Nanobody variants against a Thermoplasmata LIM domain protein

The target was a LIM zinc-binding domain-containing protein from Thermoplasmata.

Target sequence: MEIETRLIKKVARFPKICTNCNNEITIDALYHQEEGVEEHIHSLIARRFCSDCYARYGEQKLLSGNE

Starting nanobody sequence: EVQLVESGGGLVQPGGSLRLSCAASGRTSGIYDMAWYRQAPGKGRELVAGIDDDGYTNYADSVKGRFTISRDNAKNTLYLQMNSLRPEDTAVYYCVAAVLVRDSSGRVVIDTPDYWGQGTLVTVSS

Predicted starting complex, target first:
């Protein structure tokens, strides 16, 4: 089964950890949260990425890293 | 358009326990982050604990092992169980919720508002 996901931009209202680099995503920082594209398919992994990783690698590469 | 009402604060002796509640009402389906913040007199506001819609939690170092954040999505209620309370935990505790807003095309609006309760006072004193 293939699960299609996308990244959506959010603002962190408490500190979180980037799934890619393990650095802290601070309060009020923008980050990118993985979300499933189709509602009938639940997400197996709720990944989140700091803005630096998003800018450095891009959505496609970040999402493909969990094949 | 989300309303948050905190309760459960009060006066307690050092070493005691309190359980804070925050009832969310209104358009609650878009809430993704909830958190407890606190502000002691003469100090800045600081994070106590946060929890997201996937169950990811984070705690301030000063409360780890003593406080537990949880949420009941069926009741739209956030909880903070506070054990082993210390005088330095004295503060007004605020409930916060962040809401994911989508426009008519389904796109996420980045400047999403957060909502704050009016706060509940916790006093830890002998």
């Amino acid at each position: 089964m293939e699960i299609e996901t996308r990244l959506i931009k959010k603002v962190a209202r408490f500190p979180k950890i980037c799934t890619n680099c393990n650095n802290e995503i601070t309060i009020d920082a923008l980050y990118h949260q993985e979300e499933g594209v189709e509602e009938h398919i639940h997400s197996l992994i709720a990944r989140r990425f700091c803005s630096d990783c998003y800018a450095r690698y891009g959505e496609q590469k970040l999402l493909s890293g969990n094949e | 358009e989300v309303q948050l009402v905190e309760s459960g604060g009060g006066l307690v002796q050092p070493g005691g326990s309190l359980r804070l509640s925050c009832a969310a009402s209104g358009r609650t389906s878009g809430i993704y982050d909830m958190a407890w913040y606190r502000q002691a007199p003469g100090k800045g506001r600081e994070l106590v604990a946060g929890i997201d819609d996937d169950g990811y939690t984070n705690y301030a170092d000063s409360v780890k092992g003593r406080f537990t954040i949880s949420r009941d999505n069926a009741k739209n209620t956030l909880y903070l169980q506070m054990n082993s309370l210390r005088p330095e935990d004295t503060a007004v505790y605020y409930c916060v919720a962040a809401v994911l807003v989508r426009d008519s095309s389904g796109r996420v609006v980045i400047d999403t508002p957060d909502y704050w309760g009016q706060g509940t006072l916790v006093t830890v004193s002998s």

All structures and outcomes here were predicted computationally, and none was tested by experiment.

The first variant made the edit D33W in CDR1 of the starting nanobody, which served as the reference. Asp33 had formed a salt bridge with target Lys16, hydrogen-bonded to the backbone of target Arg13, and lain against Arg13 and Phe14. Predicted affinity decreased, and the edit was dropped. The variant could not be placed reliably on the target, perhaps because a bulky, neutral indole could not reproduce the carboxylate's polar contacts.

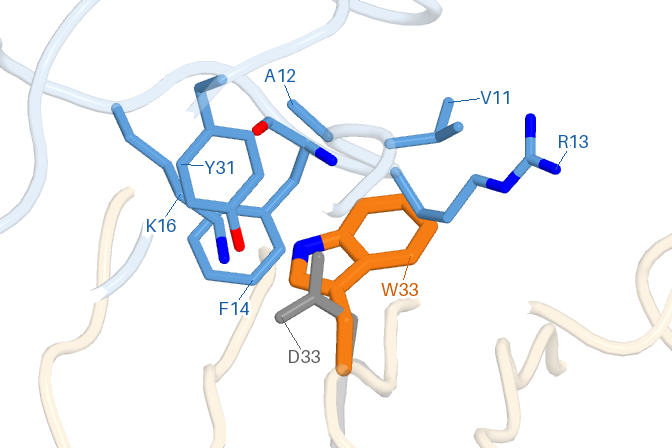
D33W laid onto the reference pose, with the old side chain gray, the new one orange, and target residues including Arg13, Phe14 and Lys16 blue. The close-ups each come from a single predicted structure, whose polar contacts are dashed; the text goes by what most predictions agree on, which may be fewer bonds.

In CDR2, N58E replaced an asparagine that rested against target Phe14 and hydrogen-bonded to the backbone of target Pro15. The variant underperformed in silico and was set aside. Its binding mode was uncertain. Proline's backbone can only accept a hydrogen bond, so losing the asparagine's donor group was a plausible cause.

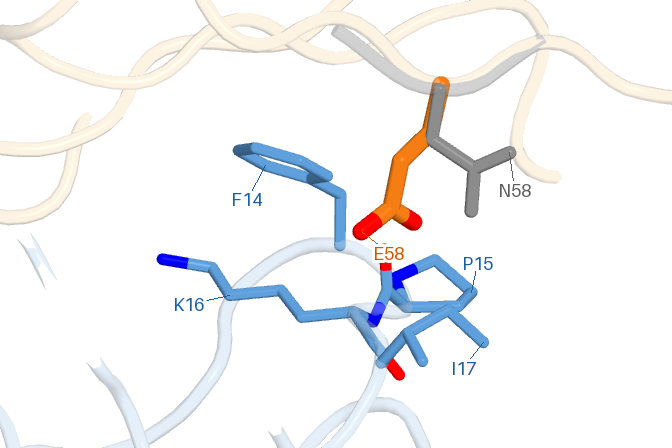
N58E laid onto the reference pose, near target Phe14, Pro15 and Lys16.

D52E lengthened a CDR2 side chain that touched target Phe14, while keeping its charge. This edit was predicted to diminish binding and was not kept. No dependable pose emerged, but the extra methylene may have been hard to accommodate beside the aromatic ring.

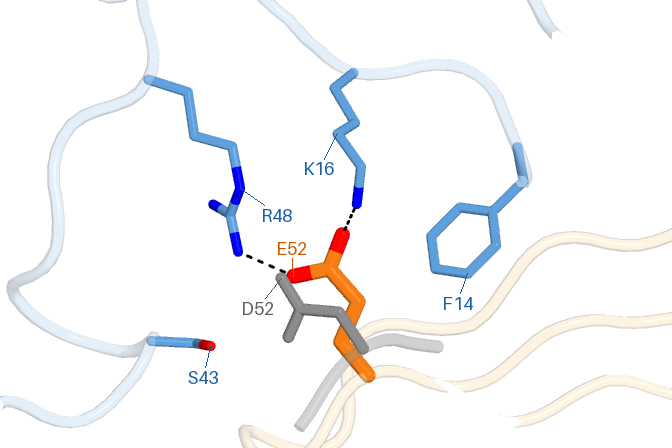
D52E with target Phe14, Lys16, Ser43 and Arg48.

N58I put a branched hydrocarbon in place of the binder asparagine that met target Phe14 and the Pro15 backbone. It was inferior by the score, so Asn58 stayed. The complex was again poorly defined. Like glutamate, isoleucine has no side-chain donor, which suggested that the amide's hydrogen bond mattered more than added hydrophobicity.

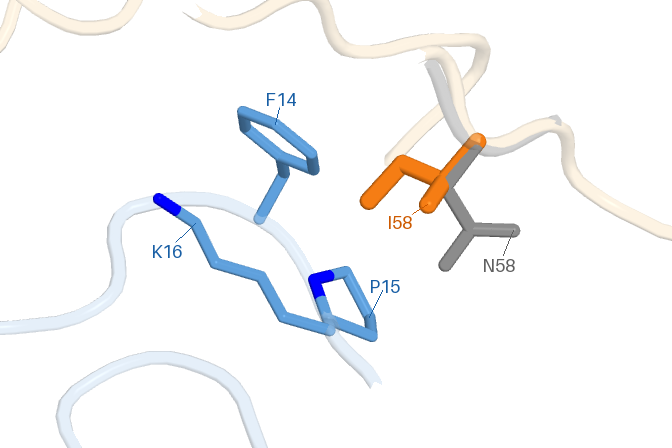
N58I superimposed on the reference pose, beside target Phe14, Pro15 and Lys16.

In CDR3, D114Y replaced an aspartate that lay against target Arg13 and formed a salt bridge with it. The edit was predicted to be deleterious and was discarded. The variant had no trustworthy placement. Tyrosine can stack with arginine, but that probably could not make up for the lost charge pairing.

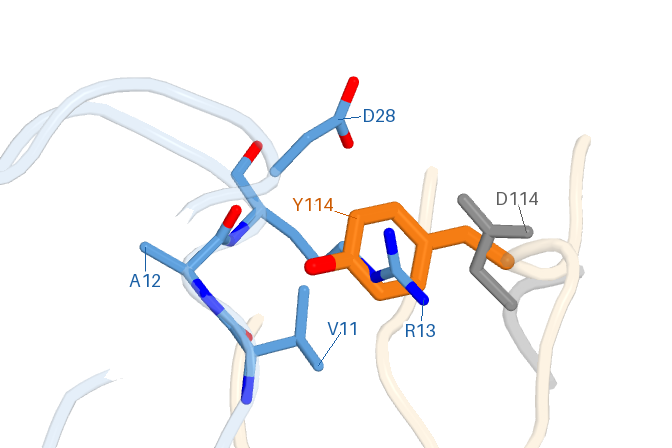
D114Y laid onto the reference pose, near target Arg13 and Asp28.

M34Q changed a CDR1 methionine that only grazed target Phe14. It was predicted to be neutral, and the reference was unchanged. Gln34 remained just as marginal to the interface, which may explain the indifference. A salt bridge appeared between binder Asp52 and target Lys16 without evident benefit.

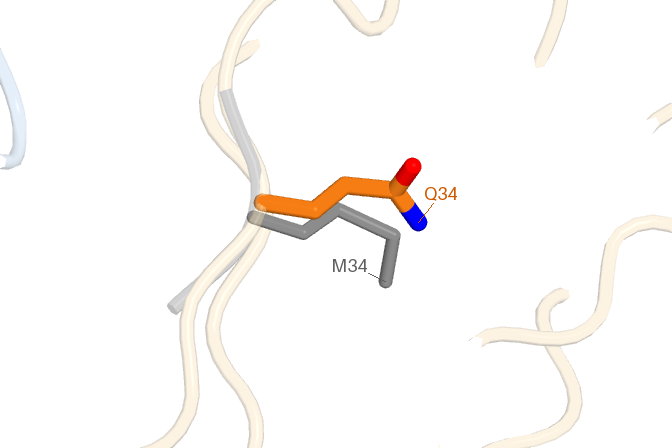
M34Q, with no target residue close enough to be drawn.

D33V exchanged the binder aspartate that engaged target Arg13, Phe14 and Lys16 for a small hydrophobic residue. The variant underperformed in silico and was rejected. Its contacts could not be assigned with confidence. Because valine is close to aspartate in size, bulk alone seemed unlikely to explain the losses at this position, and the missing carboxylate was the common factor.

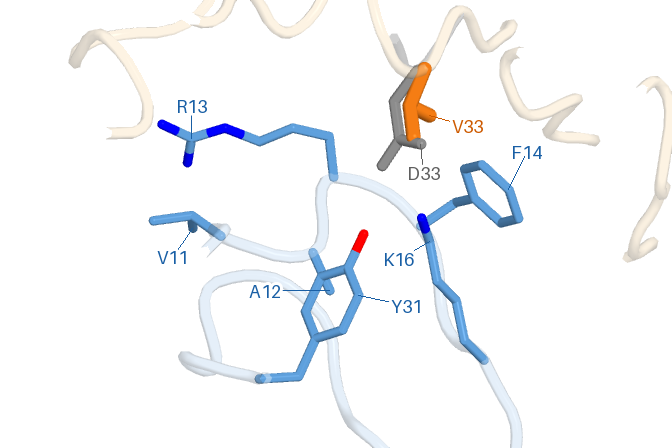
D33V superimposed on the reference pose, near target Arg13, Phe14 and Lys16.

I51A shortened a CDR2 side chain that made only glancing contact with target Phe14. Predicted affinity increased, and this variant became the reference. Ala51 was equally peripheral, so the contacts did not explain the gain. Position 51 usually faces into a nanobody's body, and a smaller residue may have let CDR2 settle differently.

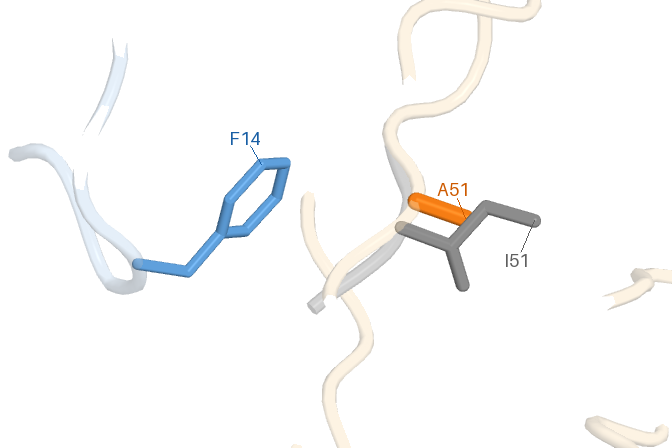
I51A with target Phe14.

R107Y and D111V together removed two charged CDR3 side chains, neither in consistent contact with the target. The variant was superior by the score, and both edits were carried forward. Neither new residue engaged the target steadily, and binder Ile110 lost its contact with target Lys9. The contacts offered no explanation, and the gain could not be assigned to either edit.

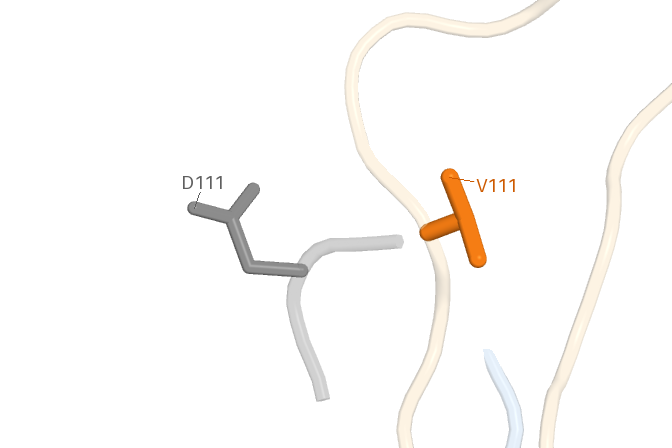
D111V, with the earlier binder laid onto the new pose and no target residue close enough to be drawn.

Y32T removed a CDR1 aromatic ring. Tyr32 had rested on target Lys10 and hydrogen-bonded to the backbone of target Val11. The edit was predicted to diminish binding and was dropped. Thr32 still touched Lys10, and binder Asp52 paired with target Lys16, but the Val11 bond was gone. Threonine was probably too small to hold the arrangement that tyrosine supported.

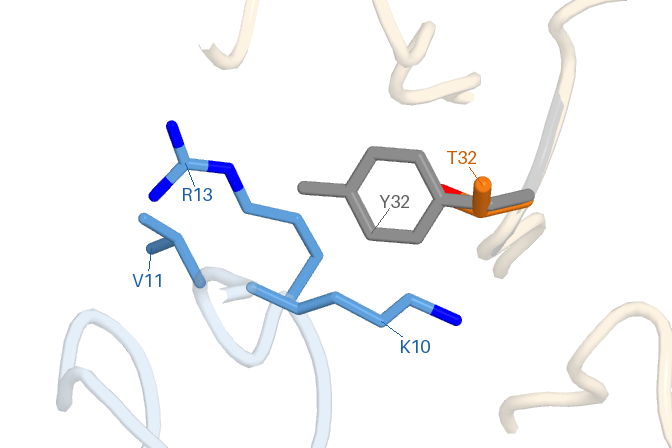
Y32T with target Lys10, Val11 and Arg13.

The next variant combined D53H in CDR2 with D114L in CDR3. Asp53 had just brushed target Lys10, while Asp114 had held its salt bridge with target Arg13. Predicted affinity decreased sharply, and neither edit was kept. No reliable pose was obtained. Loss of the Arg13 pairing would agree with the D114Y result, although the histidine's share could not be separated.

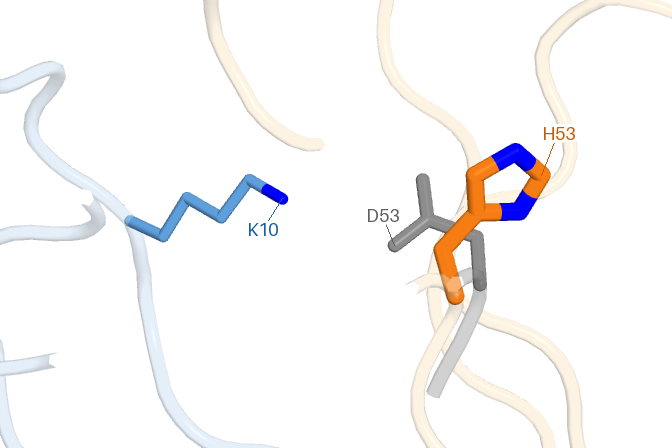
D53H laid onto the reference pose, near target Lys10.

A98S added a hydroxyl to a CDR3 alanine that sat against target Arg13. This variant outperformed the reference in silico and replaced it. Ser98 made only slight contact with Arg13 and gained no hydrogen bond to the target. A small polar residue may have suited the arginine's surroundings, though the contacts gave no clear reason.

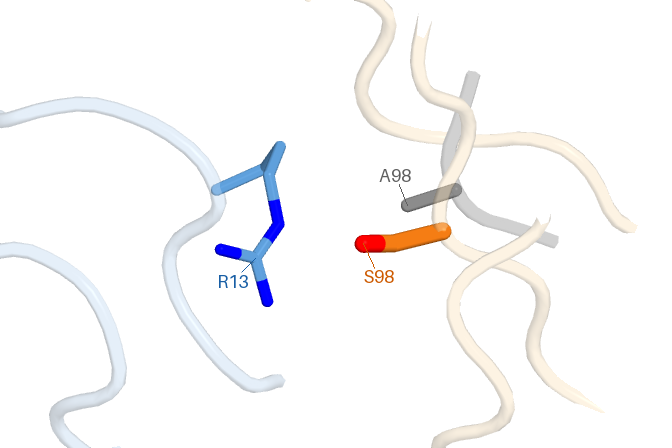
A98S with target Arg13.

Y32I and V108N were made together. Binder Tyr32 had contacted target Lys10 and Val11 and bonded to the Val11 backbone, and Val108 in CDR3 had leaned on target Ile8. The pair was predicted to be strongly deleterious and was discarded. Ile32 kept only Lys10, Asn108 found no stable partner, and framework Tyr37 lost its packing against target Arg13. New contacts from binder Asp52, Asp54 and Val109 to target Lys16, Gln33 and Lys9, respectively, apparently did not compensate. The lost Val11 bond echoed Y32T, but either edit could have contributed.

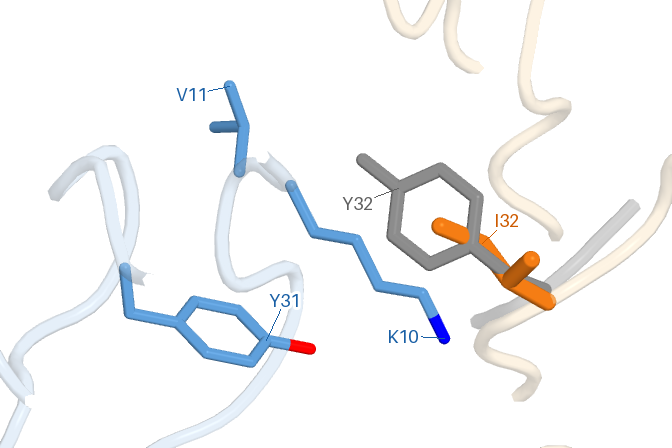
Y32I with target Lys10, Val11 and Tyr31.

D53Y and V96Y introduced two tyrosines. Binder Asp53 had scarcely reached target Lys10, and Val96, at the base of CDR3, had touched target Arg13. The variant was far inferior by the score, so the reference stood. Tyr96 still met Arg13, whereas Tyr53 had no lasting contact. Binder Asp52 and Asp54 gained contacts with target Lys16 and Ala46, but binder Tyr32 lost its Val11 bond and Tyr37 its packing against Arg13. Added bulk at one or both sites may have disturbed the fit along this stretch of the target.

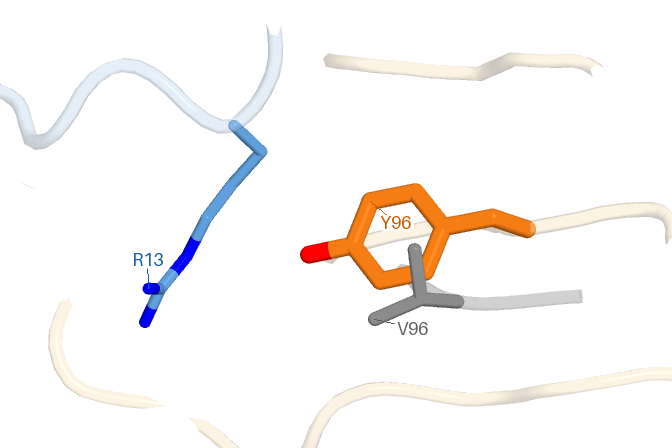
V96Y with target Arg13.

D33Q substituted a longer, neutral amide for the CDR1 aspartate that bonded to the target's Arg13 backbone, touched Phe14 and paired with Lys16. The edit was predicted to diminish binding greatly and was rejected. The pose shifted, with Gln33 still against Arg13 but bonding to the target's Val11 backbone instead, while binder Asp52 took over Lys16. Taken with tryptophan and valine, this suggested that the site needed a short, negatively charged side chain, and that polarity alone was insufficient.

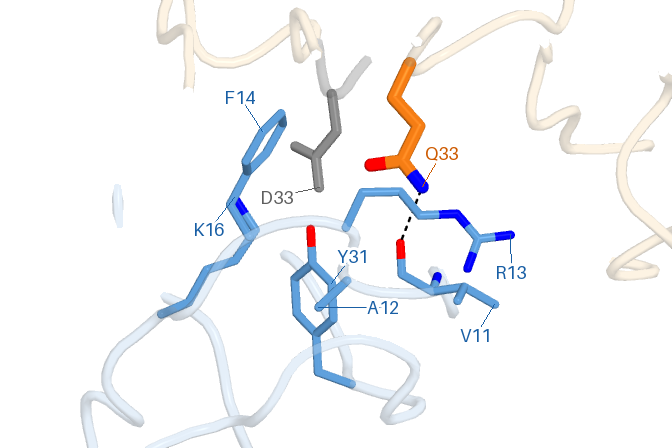
D33Q with target Val11, Arg13, Phe14 and Lys16.

Y56E placed an acid where a CDR2 tyrosine had lain against target Phe14, Lys16 and Arg48. Predicted affinity decreased, and Tyr56 was retained. Glu56 formed a salt bridge with Arg48, and binder Asp52 formed one with Lys16, but the ring's packing was lost. Even beside basic residues, a broad aromatic surface seemed more valuable than charge pairs that must compete with water.

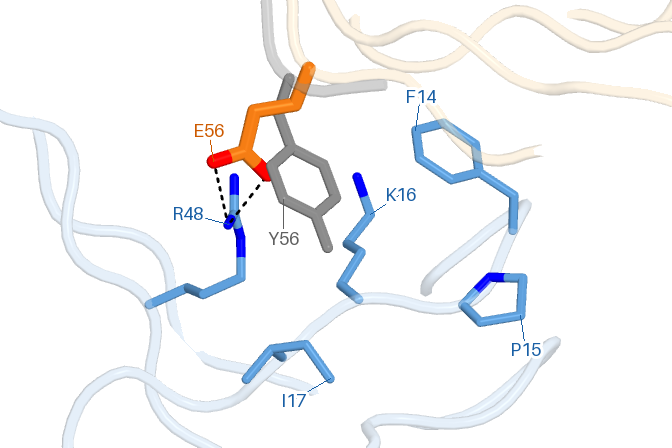
Y56E with target Phe14, Lys16 and Arg48.

V108S made the CDR3 residue that leaned on target Ile8 smaller and polar. The edit was predicted to boost binding and entered the reference. Ser108 hydrogen-bonded to the backbone of target Lys9, and binder Leu100 now reached Ile8. The loop likely benefited from gaining a polar anchor on this strand while Ile8 still had a hydrophobic partner. The longer asparagine, tried alongside Y32I, had made no such bond.

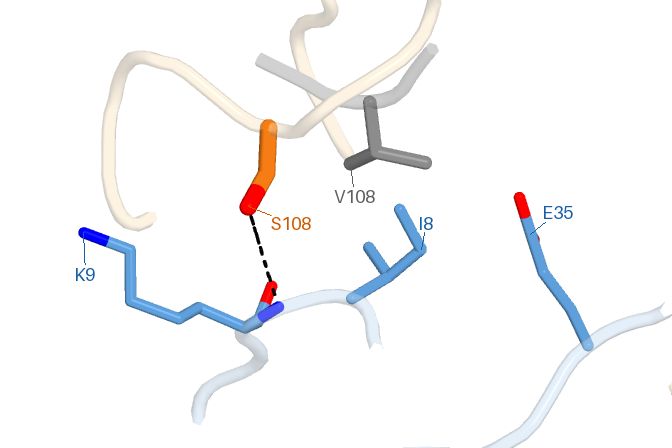
V108S with target Ile8, Lys9 and Glu35.

A51I restored the original CDR2 isoleucine, and Y107G removed a CDR3 side chain in the same variant. Ala51 had only skimmed target Phe14, while Tyr107 by now lay against target Arg6 and Ile8. The variant underperformed by a wide margin in silico and was dropped. Ile51 remained peripheral and Gly107 had no persistent contact. Binder Asp114 was no longer near the like charge of target Asp28, which did not rescue it. Lost aromatic packing, a more flexible loop and reversal of the favorable I51A edit could each have contributed.

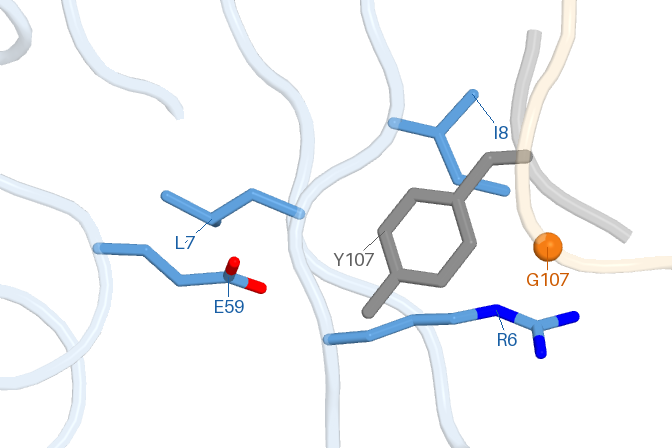
Y107G with target Arg6, Leu7, Ile8 and Glu59.

V96T swapped a methyl for a hydroxyl on the binder valine that touched target Arg13. Predicted affinity decreased steeply, and Val96 was kept. Thr96 no longer held contact with the target, and binder Ser108 lost its bond to target Lys9, although the close approach of binder Asp114 to target Asp28 also disappeared. Since threonine and valine have similar shapes, a compact nonpolar surface here probably helped seat CDR3.

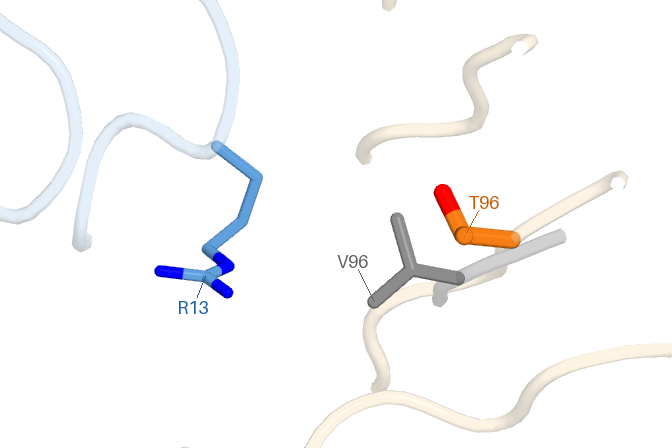
V96T with target Arg13.

The best design was the reference established by V108S, carrying I51A, A98S, R107Y, V108S and D111V. It far outperformed the starting nanobody in silico, and its interface was predicted with moderate confidence.

Final nanobody sequence: EVQLVESGGGLVQPGGSLRLSCAASGRTSGIYDMAWYRQAPGKGRELVAGADDDGYTNYADSVKGRFTISRDNAKNTLYLQMNSLRPEDTAVYYCVASVLVRDSSGYSVIVTPDYWGQGTLVTVSS

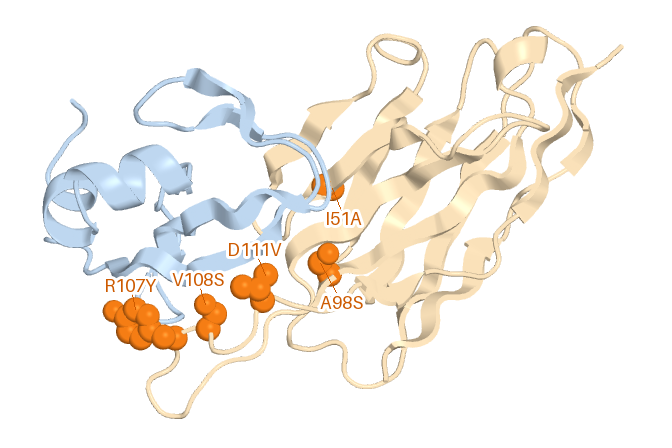
The whole final complex, with the target pale blue, the binder pale orange, and side chains that differ from the start as orange spheres.

Overall, the predictions favored a binder that surrounded the target's Arg13 to Lys16 loop with closely fitted side chains. Short acids suited it, with binder Asp33 pairing with Lys16, Asp114 pairing with Arg13, and Asp52 lying beside Phe14. The preferred binder also had an amide donor at 58 for the Pro15 backbone, an aromatic ring at 56, a compact hydrophobic residue at 96 and serine at 98. Framework Tyr37 and Leu47 contacted the same loop but were never varied.

Along the target strand from Arg6 to Val11, the predictions favored backbone hydrogen bonds from binder Tyr32 and Ser108, with Leu100 and Tyr107 covering target Ile8. The backbone of binder Ser105 and Gly106 also bonded to target Arg6, and binder Asp53 and Arg102 paired with target Lys10 and Glu35, though these contacts were not tested in isolation. At the edge of the interface, alanine was preferred to isoleucine at binder position 51.

The predictions argued against removing the acids at binder positions 33 and 114, lengthening Asp52, replacing the amide at 58, giving up the rings at 32 and 56, or making position 96 polar. New salt bridges were a poor guide by themselves, since the one between binder Asp52 and target Lys16 appeared repeatedly and never accompanied a predicted gain.